Interviewer: The target is the bacterial monooxygenase YcnE: MIYVVATLTIKPETRAEFIAAATACIKETRKEPGNIAYDLHESVTDHSKMVFVEQWENAEALVPHRTAEHMKTFGRVAVKCMVAPPRIEVITPDKVDVR

The starting binder is a nanobody of 126 residues: EVQLVESGGGLVQPGGSLRLSCAASGFTFDDYTMYWVRQAPGKGLEWVATILPYEFFKYYVDSVKGRFTISRDNAKKSLYLQMNSLRAEDTAVYYCARQAENSRYPPYTVEAIDYRGQGTLVTVSS

The two are predicted to dock like this:
Amino acid sequence: MIYVVATLTIKPETRAEFIAAATACIKETRKEPGNIAYDLHESVTDHSKMVFVEQWENAEALVPHRTAEHMKTFGRVAVKCMVAPPRIEVITPDKVDVR
Amino acid sequence: EVQLVESGGGLVQPGGSLRLSCAASGFTFDDYTMYWVRQAPGKGLEWVATILPYEFFKYYVDSVKGRFTISRDNAKKSLYLQMNSLRAEDTAVYYCARQAENSRYPPYTVEAIDYRGQGTLVTVSS
């Protein structure tokens, strides 16, 4: 089981377009085999900062995700909206305690 | 047994173009962030370009933006660098490289790399 945290910085004027494209991508991503969780979060202290928090069964599930048609569609919108390179962290946890 | 084999270097006049290729084997190419780096005569290794597994994320050192294009073909396990409007200062050995697993370094630094090929020489001269 792995987590992915993808932090994107977007142009403020493109916020609505970015969120609409991301919403469509989230819907299709949640149908993918091996996806446990996938959602977009906006930082409340910096509205240009958008963070995907994702949970996948394993790293193998990410391979088809990266080339899926909904990801390509989202990517075409996302690159026009972004002002800086994304930071993508793939996390293999040692332990997860749910409280 | 990671292997990266560069090709396509040569001698070209200023303003000319070259396309570099890199054939990858021995690892799951689709999963890795890939790099072009270069070493000019008498200089250290310089980061040139990065492409993520999400191929629409591409990054360049400022000196090559608008002139160079990184691309990948995951079906062919190949990495490319299209170099246009070449300048004398682009003269270097160019290396195809792979991001280290579990790297703590930013993906835009040479310290993030675990494997590179033997390189291909690009000479830009009148």

Where do they meet?

Designer: The target's site combines a helical part, including His65, Arg66, Met71 and Gly75, with a loop and strand running from Met82 to Ile88. The nanobody covers it mainly with its CDR2 loop. Numbering is sequential along each chain, without an antibody scheme. All structures and effects on binding here are computed predictions, not laboratory measurements.

Interviewer: The first candidate has asparagine in place of Asp30, arginine in place of Tyr54 and proline in place of Tyr59. Asp30 grazes target Val63 and Arg66, Tyr54 lies against target His65, Arg66, Met71 and Ile88, and Tyr59 covers target Pro85 and Pro86. Would it bind better or worse?

Designer: Worse, the prediction says, with no dependable placement on the target. Losing two aromatic rings probably costs packing, but the three substitutions cannot be judged separately.

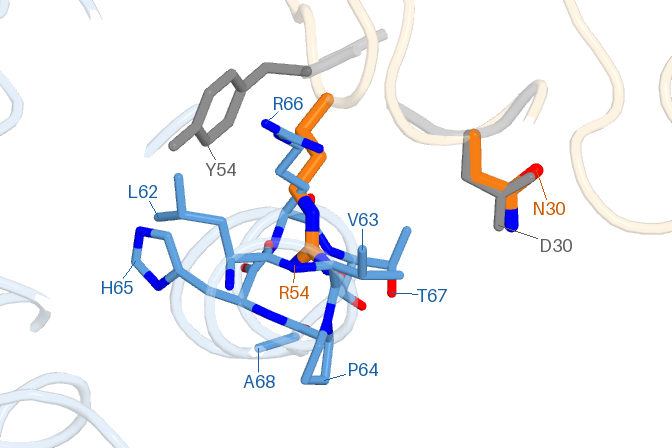
Arginine in place of Tyr54 and asparagine in place of Asp30 are overlaid on the earlier pose, with old side chains gray, new ones orange and target residues, including Val63, His65 and Arg66, blue. These views use one predicted model apiece and draw its polar contacts as dashes; the discussion ignores those that don't recur across predictions.

Interviewer: Binder Leu52 rests on target Pro86. If I introduce tyrosine in place of Leu52, does binding go down?

Designer: Yes, predicted binding drops, and the pose becomes uncertain. The larger ring may be hard to accommodate among these particular neighbors, though no contacts confirm that.

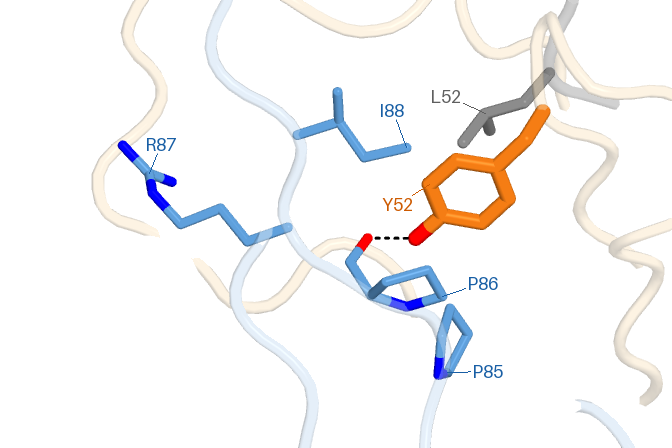
Tyrosine in place of Leu52, beside target Pro85, Pro86, Arg87 and Ile88.

Interviewer: Binder Tyr59 and Tyr108 both touch target Pro85, and Tyr59 also reaches Pro86. With leucine in place of Tyr59 and threonine in place of Tyr108, does the nanobody hold on as well as before?

Designer: No, it is predicted to hold on less well, without a settled pose. Aromatic faces stack well against proline rings, and these replacements may supply less of that fit.

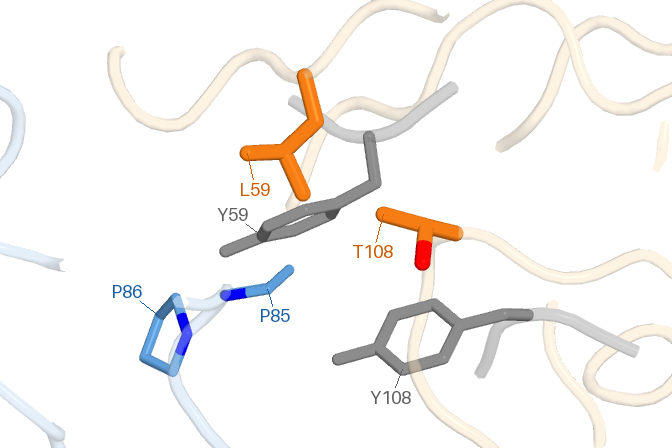
Leucine in place of Tyr59 and threonine in place of Tyr108, with target Pro85 and Pro86.

Interviewer: Binder Pro53 leans against target Arg66. Does threonine in place of Pro53 make a stronger binder than the start, or a weaker one?

Designer: A stronger one, as modelled, and it becomes the running best. Thr53 leans on the same arginine, so the contacts do not explain the gain. Removing proline's backbone constraint may let CDR2 settle more comfortably.

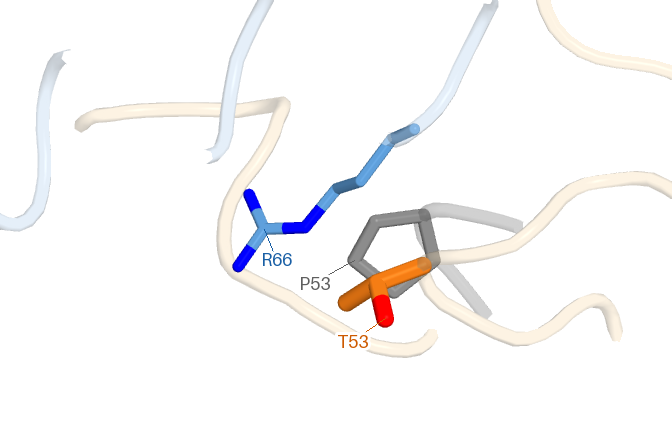
Threonine in place of Pro53, next to target Arg66.

Interviewer: In that design, Phe56 sits on target Met71, Gly75 and Val79. With asparagine in place of Phe56, does the binder become less sticky?

Designer: Yes, far less sticky by prediction, and no reliable pose emerges. Glycine leaves room on the target helix for a flat ring between greasy side chains, a space that a small polar amide probably fills poorly.

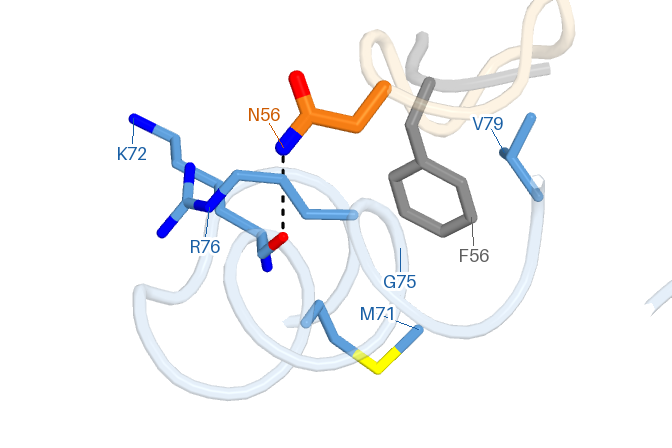
Asparagine in place of Phe56, with target Met71, Gly75 and Val79.

Interviewer: Take isoleucine in place of Thr53, tyrosine in place of Phe57 and glycine in place of Glu111. Thr53 meets target Arg66, Phe57 meets target Val79, Met82 and Pro86, and Glu111 has no steady partner. Is binding diminished?

Designer: Yes, greatly diminished in the prediction, with the placement unresolved. A hydroxyl may be unwelcome in Phe57's nonpolar surroundings, but either other substitution could contribute.

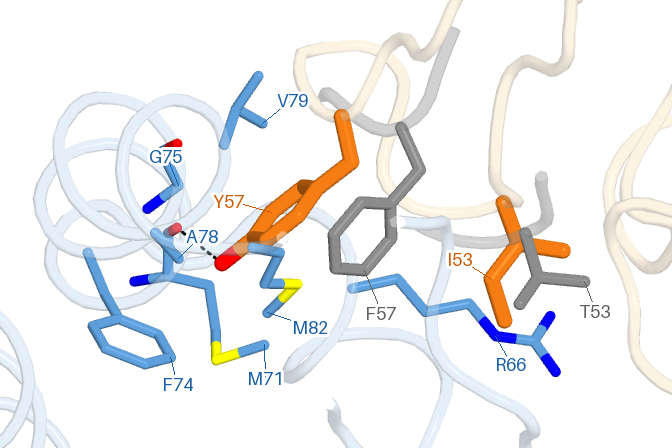
Tyrosine in place of Phe57 and isoleucine in place of Thr53, with target Arg66, Met71, Val79 and Met82.

Interviewer: Now aspartate in place of Thr53, aspartate in place of Phe56 and methionine in place of Tyr59. The old residues touch the target at Arg66, the Met71 patch and Pro85, respectively. Would this bind better or worse?

Designer: Much worse, as computed, and without a trustworthy pose. Although aspartate can pair with arginine, putting a charge on the greasy patch under binder Phe56 is probably costly.

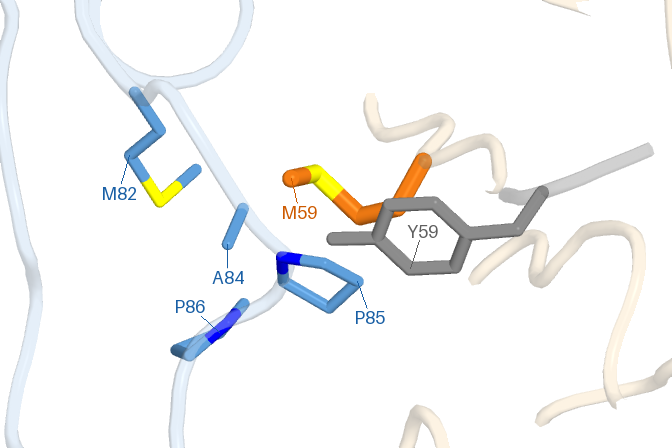
Methionine in place of Tyr59, near target Met82, Ala84, Pro85 and Pro86.

Interviewer: If I introduce only aspartate in place of Tyr54, whose ring contacts target His65, Arg66, Met71 and Ile88, does binding go down?

Designer: Yes, predicted binding drops sharply, leaving no clear pose. This isolates position 54, and suggests that a short acid cannot replace the ring's broad packing, even with a positive charge nearby.

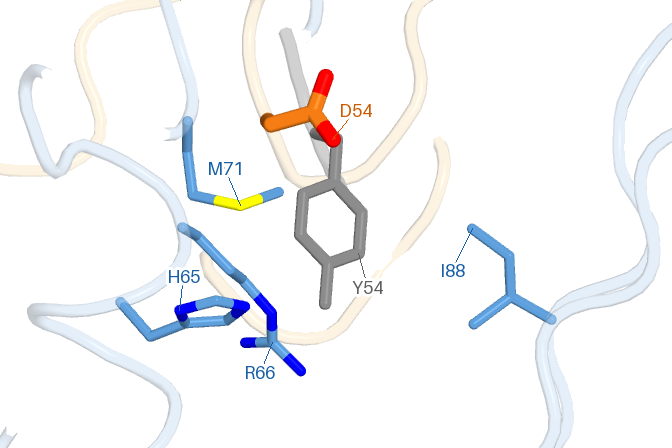
Aspartate in place of Tyr54, overlaid on the earlier pose among target His65, Arg66, Met71 and Ile88.

Interviewer: Suppose aspartate in place of Tyr54 comes with tyrosine in place of Phe57 and serine in place of Tyr108, altering contacts around target Arg66, Met82 and Pro85. Does that hold on as well as the running best?

Designer: No, it is expected to hold on far less well, and its position is uncertain. The aspartate alone could account for that, so we learn little about the other two.

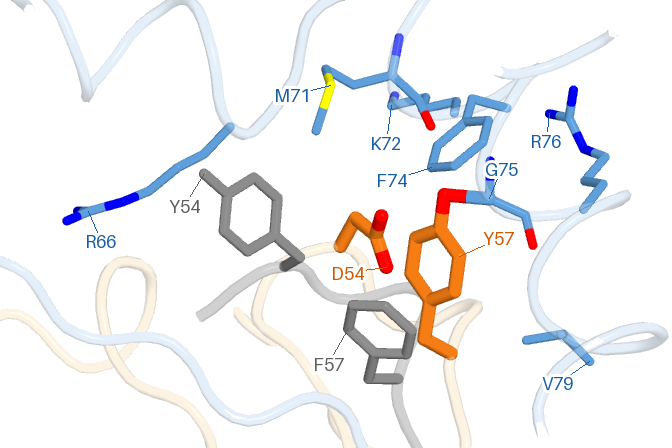
Tyrosine in place of Phe57 and aspartate in place of Tyr54, with target Arg66, Met71, Gly75 and Val79.

Interviewer: Binder Asp31 forms a salt bridge with target Arg66, and binder Leu52 touches target Pro86. With glycine in place of Asp31 and tyrosine in place of Leu52, is the candidate stronger or weaker than the running best?

Designer: Stronger, by prediction, so both are carried forward alongside Thr53. Gly31 only brushes the arginine, while Tyr52 hydrogen bonds to the backbone of target Pro86 and lies against that proline and Ile88. The same tyrosine fares worse alone in the starting design, so context matters. Perhaps Gly31, Thr53 or both let the loops adjust around it.

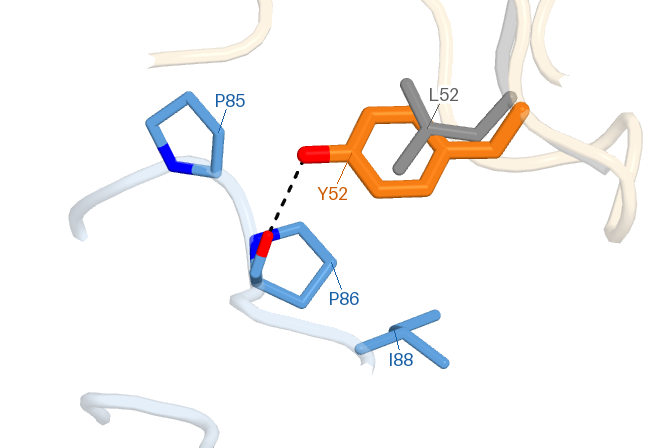
Tyrosine in place of Leu52, with target Pro85, Pro86 and Ile88.

Interviewer: Next come alanine in place of Gly31, asparagine in place of Tyr59 and leucine in place of Pro107. Gly31 skims target Arg66, Tyr59 covers target Pro85 and Pro86, and Pro107 grazes target Pro85. Does the binder become less sticky?

Designer: Yes, much less sticky in the model, and the pose shifts. Leu107 lies along target Met82 through Pro85, Asn59 moves to target Val79, and Ala31 has no steady contact. Tyr52 loses its hydrogen bond and target Ile88, and Thr53 leaves target Arg66. Fresh contacts, such as binder Phe57 with target Phe74, apparently cannot compensate.

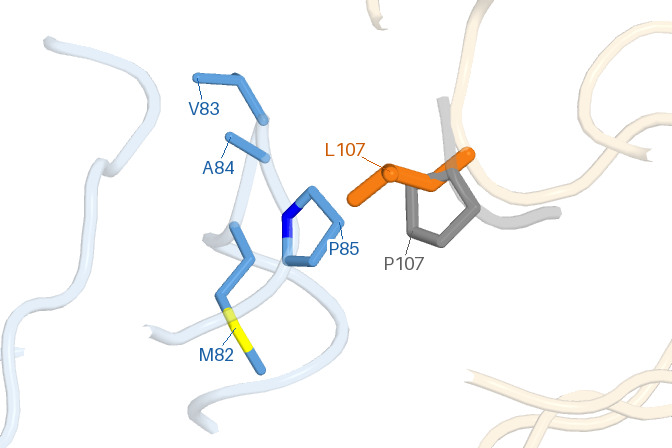
Leucine in place of Pro107, with the old binder overlaid on the new pose beside target Met82, Val83, Ala84 and Pro85.

Interviewer: In the running best, Asp30 has a backbone hydrogen bond with target Arg66, Tyr52 bonds to target Pro86, and Tyr54 nestles by target Met71. With arginine in place of Asp30, leucine in place of Tyr52 and aspartate in place of Tyr54, is binding diminished?

Designer: Yes, predicted binding is severely diminished, with no credible pose. That fits the earlier aspartate at 54, and removing Tyr52's hydroxyl may add to the loss.

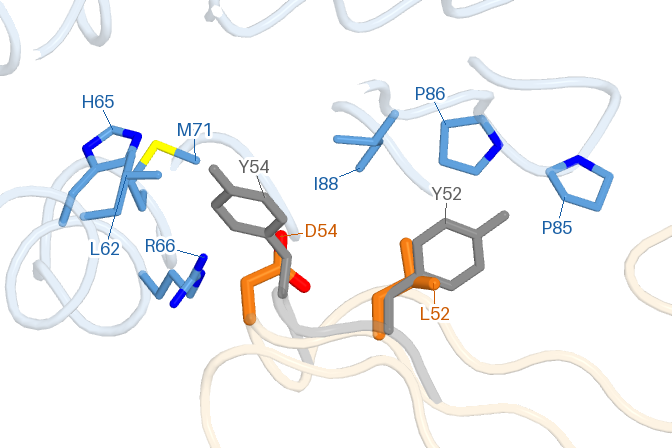
Aspartate in place of Tyr54 and leucine in place of Tyr52, overlaid on the earlier pose near target His65, Arg66, Met71, Pro86 and Ile88.

Interviewer: Consider arginine in place of Glu101, glycine in place of Tyr105 and serine in place of Thr109. None of these old CDR3 residues steadily touches the target. Would binding be better or worse?

Designer: Better, as predicted, and all three join the running best. Gly105 just reaches target Arg87, Arg101 and Ser109 have no steady partners, and binder Pro107 now rests against target Pro85. The benefit may be indirect, through the shape of CDR3, and no single substitution can be credited.

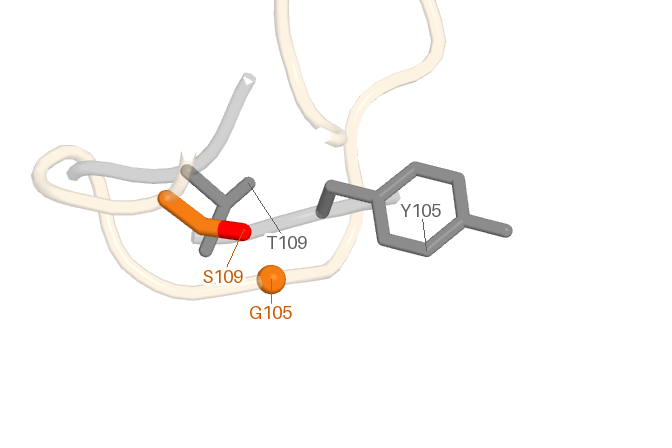
Glycine in place of Tyr105 and serine in place of Thr109, with no target residue close enough to draw.

Interviewer: Return to the residues bonding with target Arg66 and Pro86 and covering target Met71. If I introduce glutamate in place of Asp30, isoleucine in place of Tyr52 and methionine in place of Tyr54, does binding go down?

Designer: Yes, computed binding falls steeply, and the pose is undetermined. Both tyrosine replacements are hydrophobic, which hints that greasiness without ring shape or a hydroxyl is insufficient, although the glutamate may also matter.

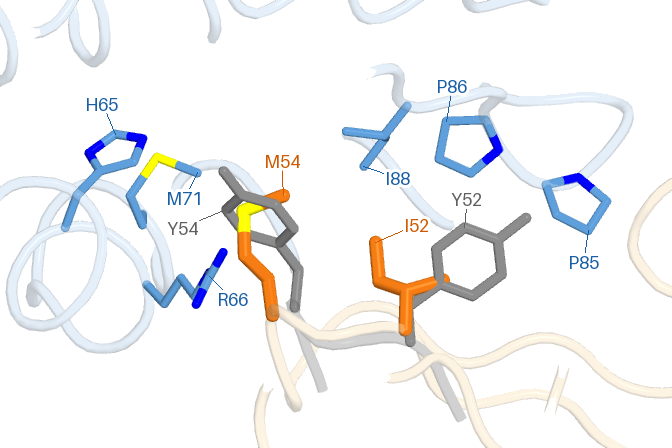
Methionine in place of Tyr54 and isoleucine in place of Tyr52, with target His65, Arg66, Met71, Pro86 and Ile88.

Interviewer: Binder Tyr52 contacts target Pro86 and Ile88, and binder Tyr59 spans the target's proline pair. With histidine in place of Tyr52 and asparagine in place of Tyr59, does the candidate hold on as well?

Designer: No, its modelled hold is far weaker. His52 touches target Pro85 but lacks the hydrogen bond, and Asn59 finds no steady partner. Binder Phe57 trades target Ile88 for Pro85, which binder Pro107 loses. The smaller polar side chains seem unable to maintain the fit around this loop.

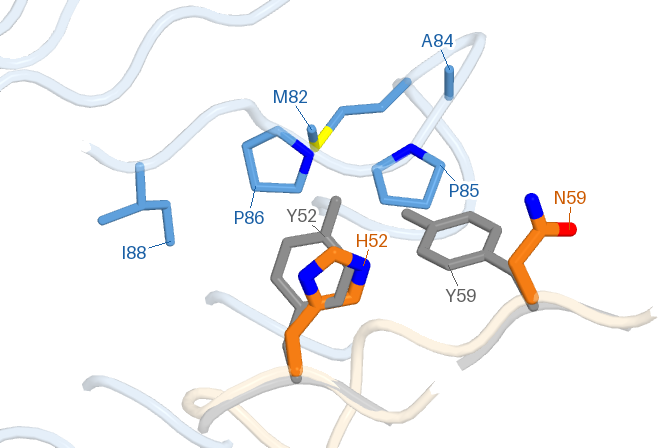
Histidine in place of Tyr52 and asparagine in place of Tyr59, near target Met82, Pro85, Pro86 and Ile88.

Interviewer: What about just threonine in place of Asp30, the residue with the backbone hydrogen bond to target Arg66? Is that a stronger binder or a weaker one?

Designer: Neither; it is predicted to bind about equally, so the running best keeps Asp30. Thr30 makes the same backbone bond, which plausibly depends little on the side chain.

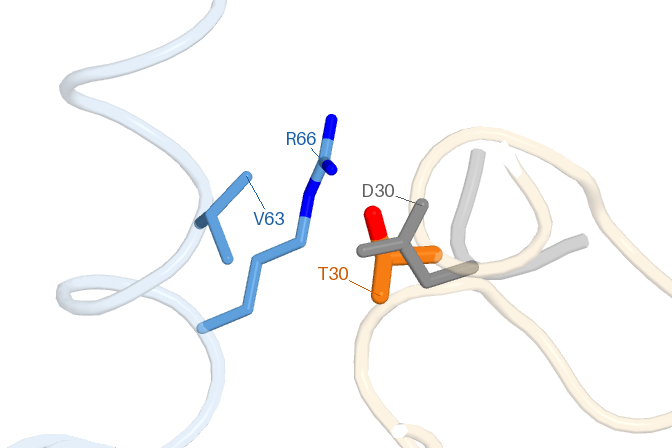
Threonine in place of Asp30, beside target Val63 and Arg66.

Interviewer: Take arginine in place of Tyr52, histidine in place of Phe56 and proline in place of Gly105. Tyr52 meets target Pro86 and Ile88, Phe56 covers target Met71 and Gly75, and Gly105 skims target Arg87. Does the binder become less sticky?

Designer: Yes, far less sticky by prediction, with no convincing placement. More polar side chains probably suit both nonpolar patches poorly, and proline might also distort CDR3.

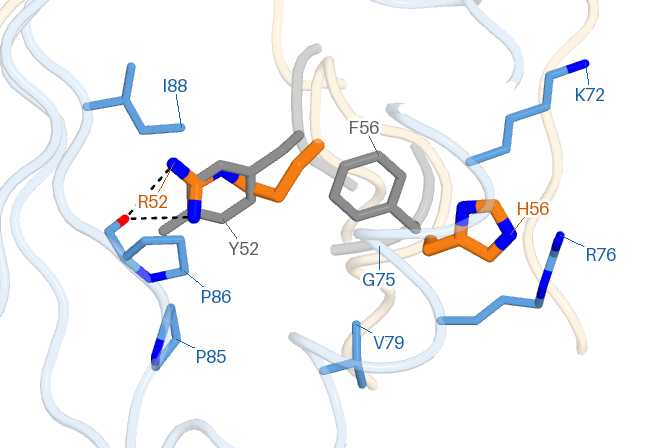
Histidine in place of Phe56 and arginine in place of Tyr52, with target Gly75, Val79, Pro86 and Ile88.

Interviewer: Lysine in place of Asp30 and leucine in place of Tyr52 alter the residues hydrogen bonded to target Arg66 and Pro86. Is binding diminished?

Designer: Yes, heavily diminished in the model. Lys30 touches target Val63 and Leu52 touches target Pro86, but both hydrogen bonds are gone, and binder Pro107 leaves target Pro85. Those losses probably matter, and lysine may also be repelled by the target's arginine.

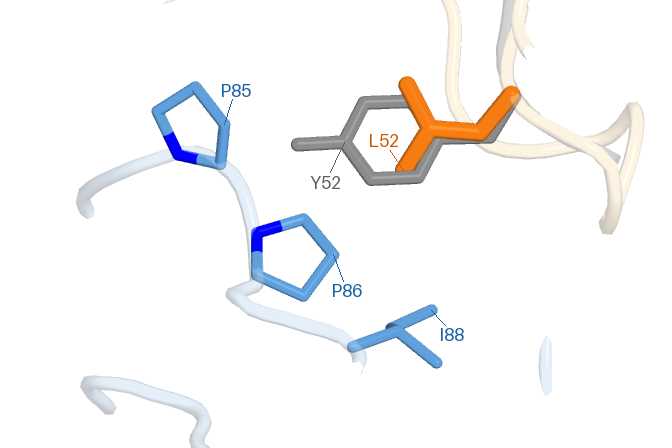
Leucine in place of Tyr52, beside target Pro85, Pro86 and Ile88.

Interviewer: Which candidate is best overall?

Designer: The one carrying Gly31, Tyr52, Thr53, Arg101, Gly105 and Ser109. It has a confidently modelled interface and is predicted to bind far better than the start: EVQLVESGGGLVQPGGSLRLSCAASGFTFDGYTMYWVRQAPGKGLEWVATIYTYEFFKYYVDSVKGRFTISRDNAKKSLYLQMNSLRAEDTAVYYCARQARNSRGPPYSVEAIDYRGQGTLVTVSS

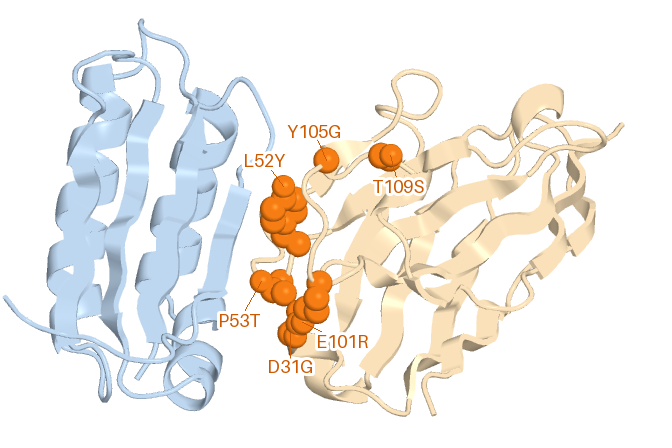
The whole final complex, with the target pale blue, the binder pale orange and side chains that differ from the start as orange spheres.

Interviewer: What does this target want from a binder?

Designer: The predictions favor an aromatic CDR2. The clearest cases are Tyr54, against target His65, Arg66, Met71 and Ile88, and Phe56, over target Met71 and Gly75. Combined substitutions also support Phe57 by target Val79 and Met82, and Tyr59 on target Pro85 and Pro86. Tyr52 adds a hydrogen bond to the target backbone, though its benefit appears only in candidates with Gly31 and Thr53. Threonine is itself favored over proline at 53.

Around that core, binder Asp30 and Ser103 make backbone hydrogen bonds with target Arg66 and Arg87, respectively, while binder Pro107 and Tyr108 rest on target Pro85. Position 30 accepts threonine, and the starting salt bridge appears dispensable. The predictions disfavor trading the central rings for small polar or charged side chains, and the candidates with aliphatic replacements also fare worse.